A tryptophan sits on a helix near the end of this target, a predicted bacterial nucleotidyltransferase, with a leucine and a tyrosine about a turn away on either side. It belongs to a mostly helical site that mixes greasy and polar side chains, and the binder placed against it was a 124-residue nanobody.

Target sequence: MVNDNNTLTENITRVIHAHAQVDAIYLYGSRAKQTAHAHSDWDIAVVFSHFEPDVKARLLRPQMLEAALERELKLYNQITVIDLEAAPVLLQYSILMSAVKWFDRNVPHVRRVEQSILSKWEKDYERYCL

Starting nanobody: QVQLVESGGGLVQPGGSLRLSCAASGFTFIFYAVAWFRQAPGKEREGVSWLKAGPDPGTYVDSVKDRFTISRHNANNTVYLQMNMLKPEDTAIYYCAAERGIFPGVSEEDYDYWGQGTQVTVSS

Backbone model:
């Protein structure tokens, strides 16, 4: 049975795939933790399939997806999209901790990204907690 | 030395309950996804339930959904499997497994560490 959240999940995924090549899509934040309110943001992280060598273009890719999602789904000011690989380290930890993985293309790149973040996290844990 | 040690198995009547425990040591538990697998007599080992290395309600094979609950207690490095409404077809050796990573792999080949198993027998 499809409800508004399930249909919206399918629509978000469809719009992302229409505008970018991504290897993984994650939901994080309050909606992933099941603490969301009706007006809570949809916090989305993606792993882009290809490295964009132009720094400006690379930083704008998530914003372009965000704008497309807001426009097509009429969720103005309710969508946040980030590039997981480009996010600050503490945000990377927080995202993976809460994340629900909506899409995984099952290529080695996704595992490498996740393991890289985990390795940085483990080093920080050893330094400050051990 | 890495260890996973299961306990809590036994003989129970249909409709009964058991709680399996898996004590982990020798690695940093919070960075590992965990799972329970089982192997019934004459069958291949199959996945039962999976839990990521963070907050997660868990995922389950369809045959145990709404009857089994996986959980973890990171402070004491322990994984649990609460098994309710047990049926004869749940009779198997149950294994705890762990894999370094946040998101659990589905297949047994994804898991680095295994316990020796605990027998669950559901019989009248």
């Amino acid at each position: 049975m499809v409800n508004d959240n399930n249909t919206l999940t399918e629509n978000i995924t469809r719009v992302i795939h229409a505008h970018a090549q991504v290897d993984a899509i994650y939901l994080y934040g309050s909606r992933a933790k099941q603490t969301a309110h009706a007006h809570s943001d949809w916090d989305i992280a993606v792993v882009f399939s290809h490295f964009e060598p132009d720094v400006k273009a690379r930083l704008l890719r998530p914003q372009m997806l965000e704008a497309a999602l807001e426009r097509e789904l009429k969720l103005y000011n309710q969508i946040t999209v980030i590039d997981l690989e480009a996010a600050p380290v503490l945000l990377q930890y927080s995202i993976l901790m809460s994340a629900v993985k909506w899409f995984d293309r099952n290529v080695p790149h996704v595992r490498r990204v996740e393991q890289s973040i985990l390795s940085k996290w483990e080093k920080d844990y050893e330094r400050y907690c051990l | 030395q890495v260890q996973l040690v299961e306990s809590g198995g036994g003989l129970v009547q249909p409709g009964g309950s058991l709680r399996l425990s898996c004590a982990a040591s020798g690695f940093t538990f919070i960075f590992y996804a965990v799972a329970w697998f089982r192997q019934a007599p004459g069958k291949e080992r199959e996945g039962v339930s999976w839990l990521k290395a963070g907050p997660d309600p868990g995922t389950y094979v369809d045959s145990v959904k709404d009857r089994f609950t996986i959980s973890r207690h990171n402070a004491n490095n322990t994984v649990y499997l609460q098994m309710n409404m047990l049926k004869p077809e749940d009779t198997a050796i149950y294994y705890c497994a762990a894999e370094r990573g946040i998101f659990p792999g589905v297949s047994e080949e994804d898991y680095d560490y295994w316990g020796q198993g605990t027998q669950v027998t559901v019989s009248s």

Every structure and binding outcome here was computed, and none was measured. Residues are numbered sequentially along each chain, not by an antibody scheme. Each mutant was built on the parent sequence, meaning the best design up to that point, and compared with it.

## Glycine at 31

F31G removed a CDR1 phenylalanine ring that lay against the target's Leu118, Trp121, Glu122 and Tyr125. Its predicted effect was to reduce binding sharply. The mutant had no reliable placement on the target, probably because glycine left nothing to cover that broad patch of helix.

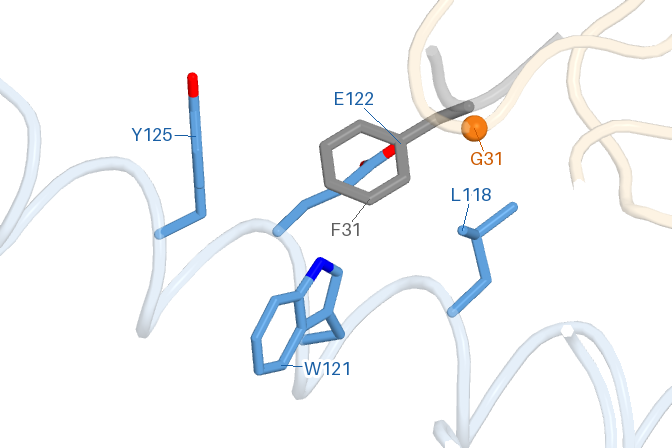
F31G beside the target's Leu118, Trp121, Glu122 and Tyr125, with the old side chain in gray, the new one in orange and target residues in blue. Only one of the repeated predictions is pictured each time, with dashes for its possible hydrogen bonds; the discussion ignores those that don't recur across predictions.

## Serines at 28 and 54

T28S changed a CDR1 threonine touching the target's Tyr125, and G54S a CDR2 glycine that grazed its Met97. In this mutant, the modelled interaction was weakened.

Ser28 made no lasting contact, while Ser54 leaned on Met97 and hydrogen-bonded to its backbone. The binder's Lys52 lost its hydrogen bonds to the target's Leu96 and Met97 backbone, and its Pro55 left Met97. Either mutation could have been responsible.

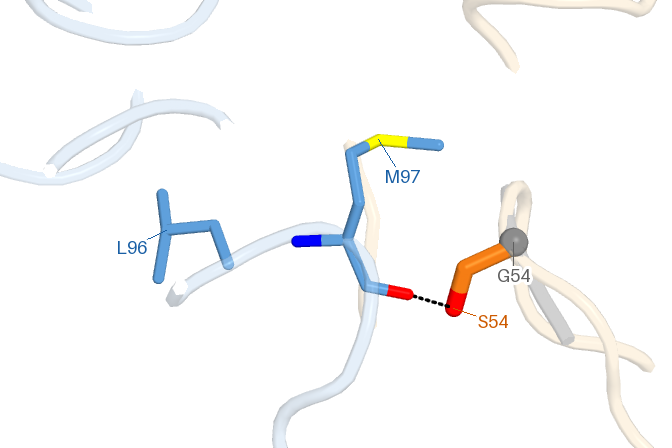
G54S with the target's Leu96 and Met97.

## Threonine at 101

G101T added a side chain in CDR3, where glycine only brushed the target's Gln115 and Leu118. Expected binding was on par with the parent's, and the parent stayed.

Threonine made the same faint contacts. The binder's Arg100 gained a hydrogen bond to the target's Ser119, while Thr28 lost touch with Tyr125 and Lys52 with the Ala99 backbone. There seemed to be room for threonine, but little for it to do.

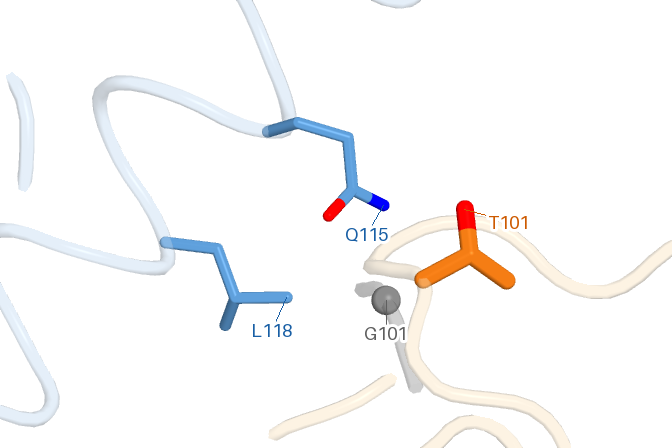
G101T with the target's Gln115 and Leu118.

## Leucine at 52, tyrosine at 102

K52L replaced the CDR2 lysine that hydrogen-bonded to the backbone of the target's Leu96, Met97 and Ala99. I102Y replaced a CDR3 isoleucine resting on the target's Leu96 and Leu118. The mutant performed far worse than the parent in the prediction.

No dependable pose emerged. Leucine's side chain cannot donate hydrogen bonds, and tyrosine brought a hydroxyl to a greasy spot, so either could have hurt.

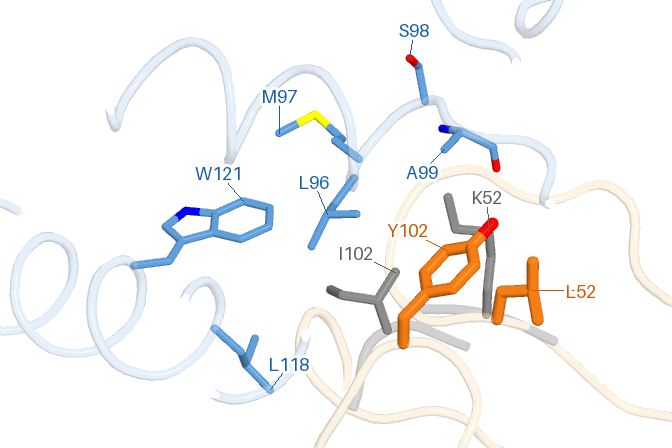
I102Y and K52L laid onto the earlier design's pose, with the target's Leu96, Met97, Ala99 and Leu118.

## Arginine at 31

F31R put a long, charged side chain in place of the ring covering the target's Leu118, Trp121, Glu122 and Tyr125. It produced a large loss in predicted binding, and the complex could not be modelled with confidence. Arginine might in principle pair with Glu122, but apparently that was no substitute for a flat hydrophobic face.

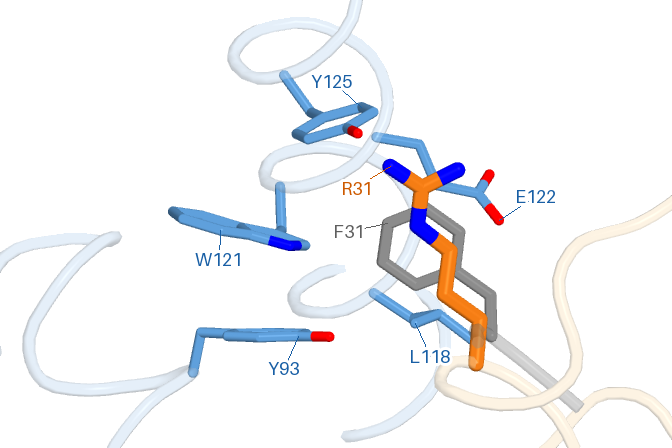
F31R with the target's Leu118, Trp121, Glu122 and Tyr125.

## Phenylalanine at 102

I102F enlarged the CDR3 residue that sat on the target's Leu96 and Leu118. Its computed effect was to improve binding, and this mutant became the parent sequence.

The ring kept both leucine contacts and also reached the target's Met97 and Ile117, probably filling a hydrophobic hollow more completely. The gain came even though the binder's Lys52 lost its bonds to the Leu96 and Met97 backbone and Pro55 slipped off Met97.

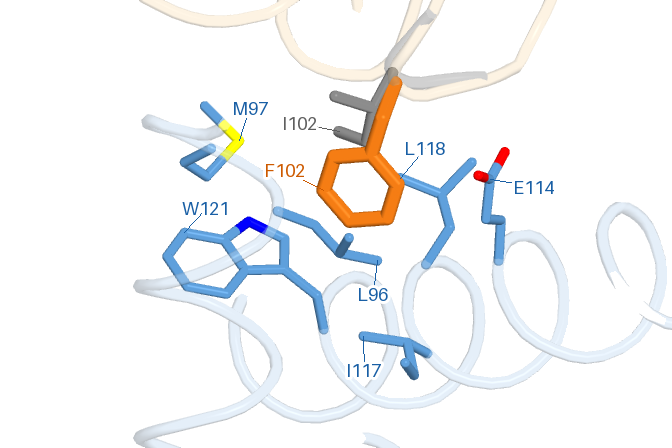
I102F with the target's Leu96, Met97, Ile117 and Leu118.

## Tyrosine at 102

F102Y added a hydroxyl to the ring lying among the target's Leu96, Met97, Ile117 and Leu118. The predicted interaction was greatly weakened, with no trustworthy pose. The hollow probably offered the hydroxyl too little room or no hydrogen-bonding partner, which could also account for the earlier K52L/I102Y result.

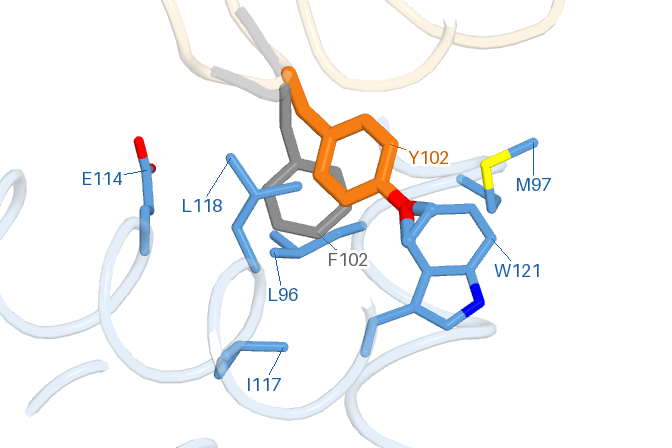
F102Y with the target's Leu96, Met97, Ile117 and Leu118.

## Threonine at 30, aspartate at 53

I30T shrank a CDR1 isoleucine lying against the target's Tyr125, and A53D put a charge on a CDR2 alanine that skimmed its Met97. Binding was expected to be weaker than the parent's.

Thr30 held no consistent contact, and Asp53 only grazed the target's Tyr93 and Met97. The binder's Lys52 traded its Ala99 backbone bond for bonds to Leu96 and Met97. Lost hydrophobic contact and a poorly partnered charge were both plausible causes.

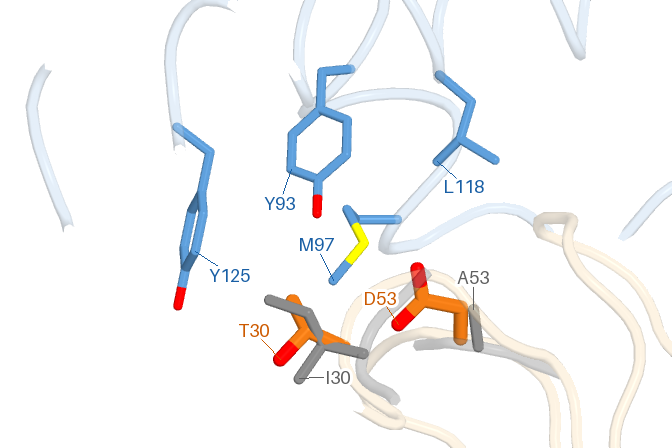
I30T and A53D with the target's Tyr93, Met97 and Tyr125.

## Arginine at 30

I30R swapped the isoleucine on the target's Tyr125 for a longer, charged residue. The mutant performed on par with the parent in the prediction and was not carried forward.

Arg30 lay along the target's Trp121 and Tyr125 and hydrogen-bonded to the tyrosine. The binder's Lys52 again shifted from Ala99 to Leu96 and Met97, and Pro55 returned to Met97. The new contacts may merely have offset the cost of partly burying a charge.

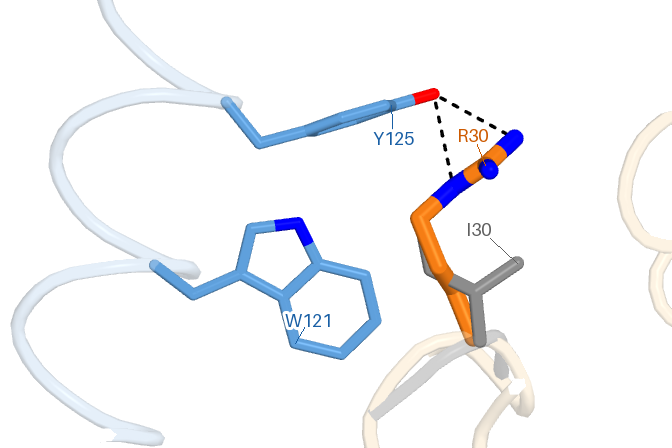
I30R with the target's Trp121 and Tyr125.

## Leucine at 29, serine at 57

F29L in CDR1 and P57S in CDR2 changed residues that had no persistent contact with the target. Together they produced a large gain in predicted binding, and the mutant became the parent sequence.

Neither new residue settled against the target, but the binder's Ile30 now reached Trp121, and Lys52 bonded to the Leu96 backbone instead of Ala99. In this parent, Phe102 also touched the target's Tyr93 and Trp121. The loops may have seated themselves better, though the contacts did not fully explain the gain, and neither mutation was tested alone.

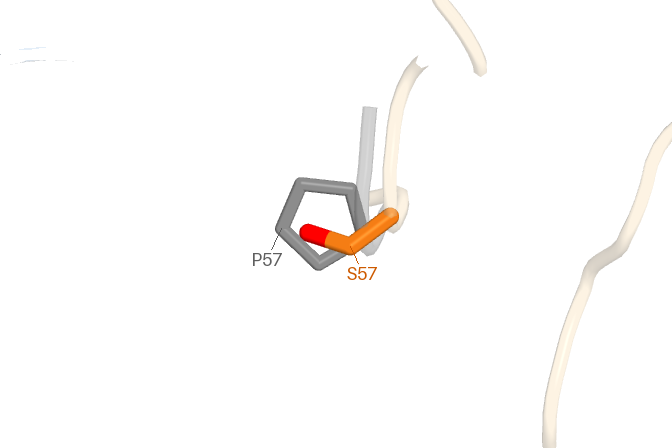
P57S, with the old binder laid onto the new pose and no target residue close enough to be drawn.

## Isoleucine at 103

F103I replaced a CDR3 ring that touched the target's Tyr26, Leu96, Ala99, Lys101 and Glu114. Its predicted effect was to reduce binding severely, leaving no convincing pose. Isoleucine is hydrophobic too, but it was probably too short and the wrong shape to span a pocket between the target's strands and helices.

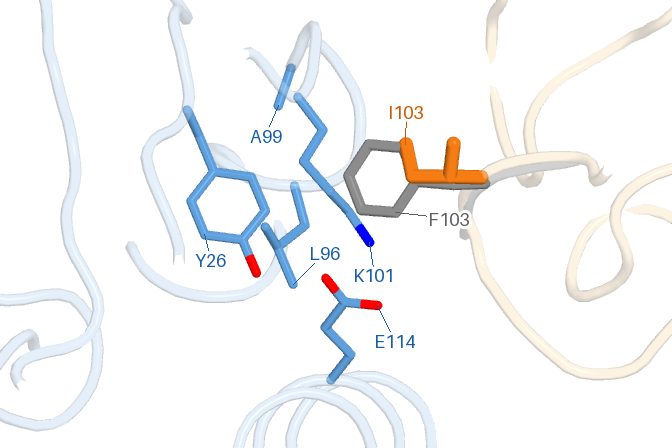
F103I laid onto the earlier design's pose, with the target's Tyr26, Leu96, Ala99, Lys101 and Glu114.

## Leucines at 31 and 54

F31L exchanged the ring on the target's Leu118, Trp121, Glu122 and Tyr125 for an aliphatic side chain. G54L added bulk at a glycine that now brushed the target's Trp121. The modelled interaction was much weakened, and the binder's placement became uncertain. Leu31 may have covered too little, or Leu54 may have crowded the interface.

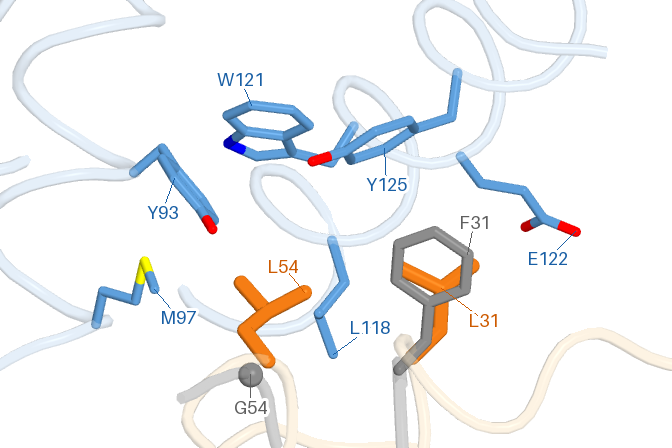
F31L and G54L with the target's Met97, Leu118, Trp121, Glu122 and Tyr125.

## Leucine at 102

F102L took away the ring that met the target's Tyr93, Leu96, Met97, Ile117, Leu118 and Trp121. Binding was expected to be far weaker than the parent's.

Leucine reached only Leu96, Glu114 and Leu118, and the binder's Arg100 lost side-chain hydrogen bonds to the target's Gln115 and Ser119. Like the original isoleucine, it appeared to underfill the hollow.

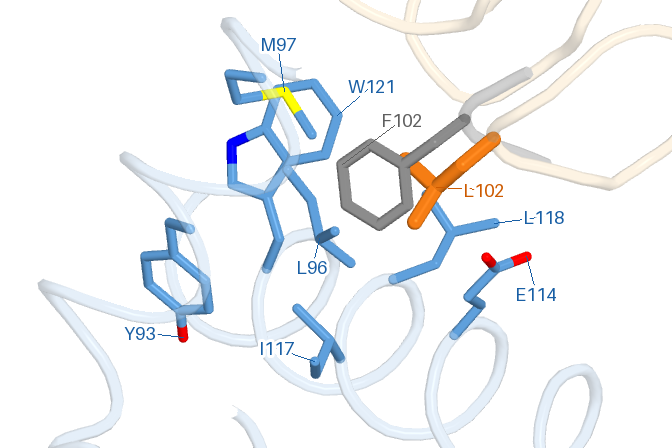
F102L with the target's Tyr93, Leu96, Met97, Glu114, Ile117, Leu118 and Trp121.

## Aspartate at 28, isoleucine at 52

T28D changed a threonine that by now only skimmed the target's Tyr125, and K52I removed the lysine bonded to its Leu96 backbone. In the prediction, the mutant performed far worse than the parent and had no credible pose. Losing the lysine's amine was a likely cause, though the new negative charge could not be ruled out.

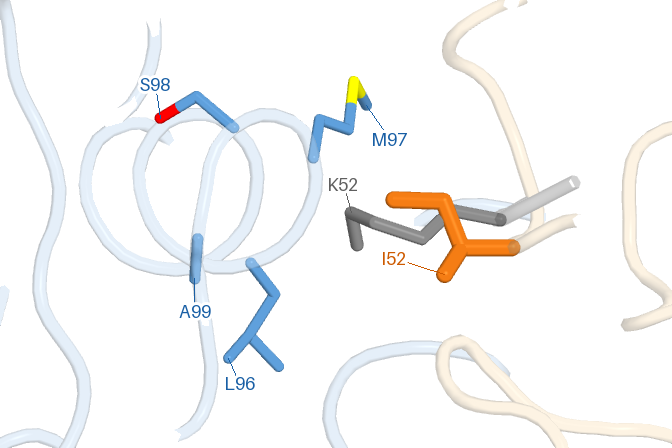
K52I with the target's Leu96, Met97, Ser98 and Ala99.

## Tyrosine at 31, isoleucine at 102

F31Y added a hydroxyl to the ring on the target's Leu118, Trp121, Glu122 and Tyr125. F102I restored the original residue in the hollow around the target's Leu96, Met97 and Ile117. The pair produced a large loss in computed binding, with no well-defined pose. Isoleucine had already fared less well than phenylalanine at 102, so the tyrosine's share was unclear.

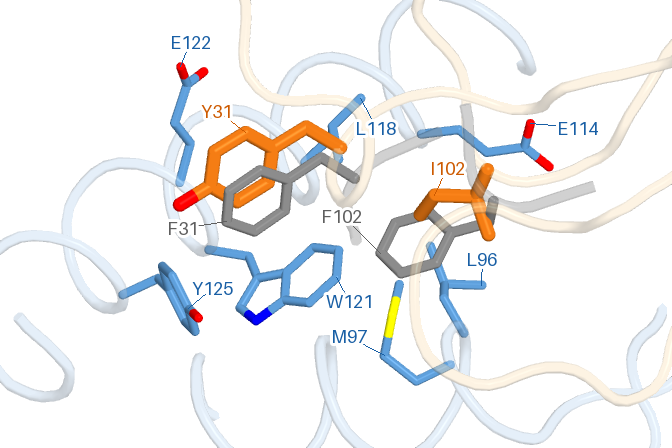
F102I and F31Y with the target's Leu96, Met97, Leu118, Trp121, Glu122 and Tyr125.

## Tyrosine at 31, glutamine at 103

Here F31Y, at the target's Trp121 patch, came with F103Q, which replaced the ring touching its Tyr26, Leu96, Ala99, Lys101 and Glu114. Their predicted effect was to reduce binding steeply, and no reliable complex emerged. Glutamine, like isoleucine, lacks the broad ring this pocket seemed to prefer, so the tyrosine again could not be judged separately.

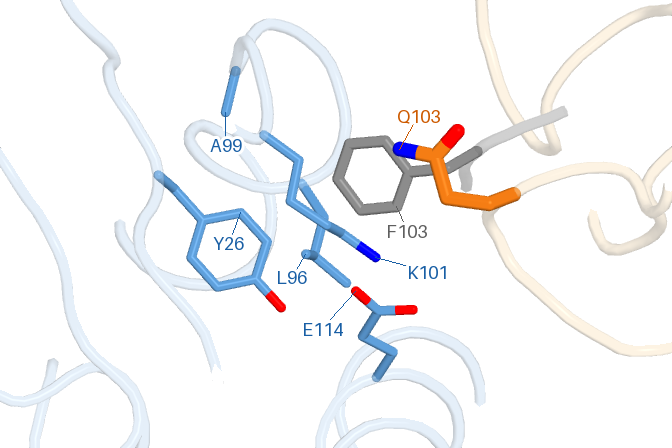
F103Q with the target's Tyr26, Leu96, Ala99, Lys101 and Glu114.

## Arginine at 30 in a different parent

I30R was tried again, now replacing an isoleucine that touched both Trp121 and Tyr125 of the target. The modelled interaction was weakened.

Arg30 still lay against Tyr125 and hydrogen-bonded to it, but missed Trp121, and the binder's Phe102 lost contact with the target's Tyr93. A mutation that had been neutral earlier probably cost more here because isoleucine was contributing more.

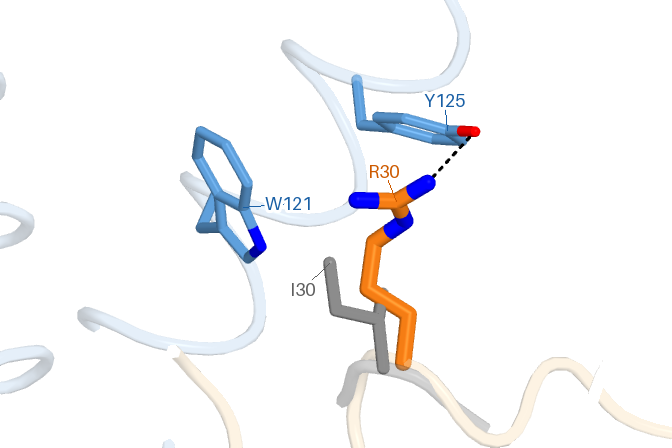
I30R with the target's Trp121 and Tyr125.

## What the target wants

The best design carried I102F, F29L and P57S. It had a confidently modelled interface and was predicted to bind far better than the starting nanobody.

Final nanobody: QVQLVESGGGLVQPGGSLRLSCAASGFTLIFYAVAWFRQAPGKEREGVSWLKAGPDSGTYVDSVKDRFTISRHNANNTVYLQMNMLKPEDTAIYYCAAERGFFPGVSEEDYDYWGQGTQVTVSS

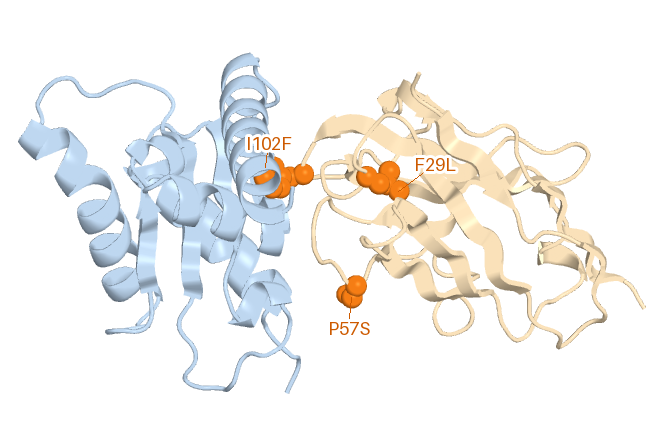
The whole final complex, with the target in pale blue, the binder in pale orange and side chains that differ from the start as orange spheres.

The predictions favor an interface carried by three binder phenylalanines. Phe31 covers the target helix around Trp121, Phe102 fills the hollow lined by Leu96, Met97, Ile117 and Leu118, and Phe103 occupies the pocket beside Tyr26. Hydrophobicity alone did not appear to be enough, since aliphatic residues did worse at both 102 and 103.

Around these rings, the models favor isoleucine at binder position 30, against the target's Trp121 and Tyr125. They also favor keeping Lys52 as a donor to the target's backbone near Leu96, although it was only ever changed alongside another residue. The binder's Arg100, never mutated, hydrogen-bonded to the target's Gln115 and Ser119 and formed a salt bridge with Glu122. Leu29 and Ser57 are favored as a pair, apparently for an indirect effect.

The predictions argue against glycine or arginine at 31, a hydroxyl on the ring at 102, and smaller side chains at 102 or 103. Tyrosine or leucine at 31 and larger residues at 54 also deserve caution, though each appeared only in double mutants.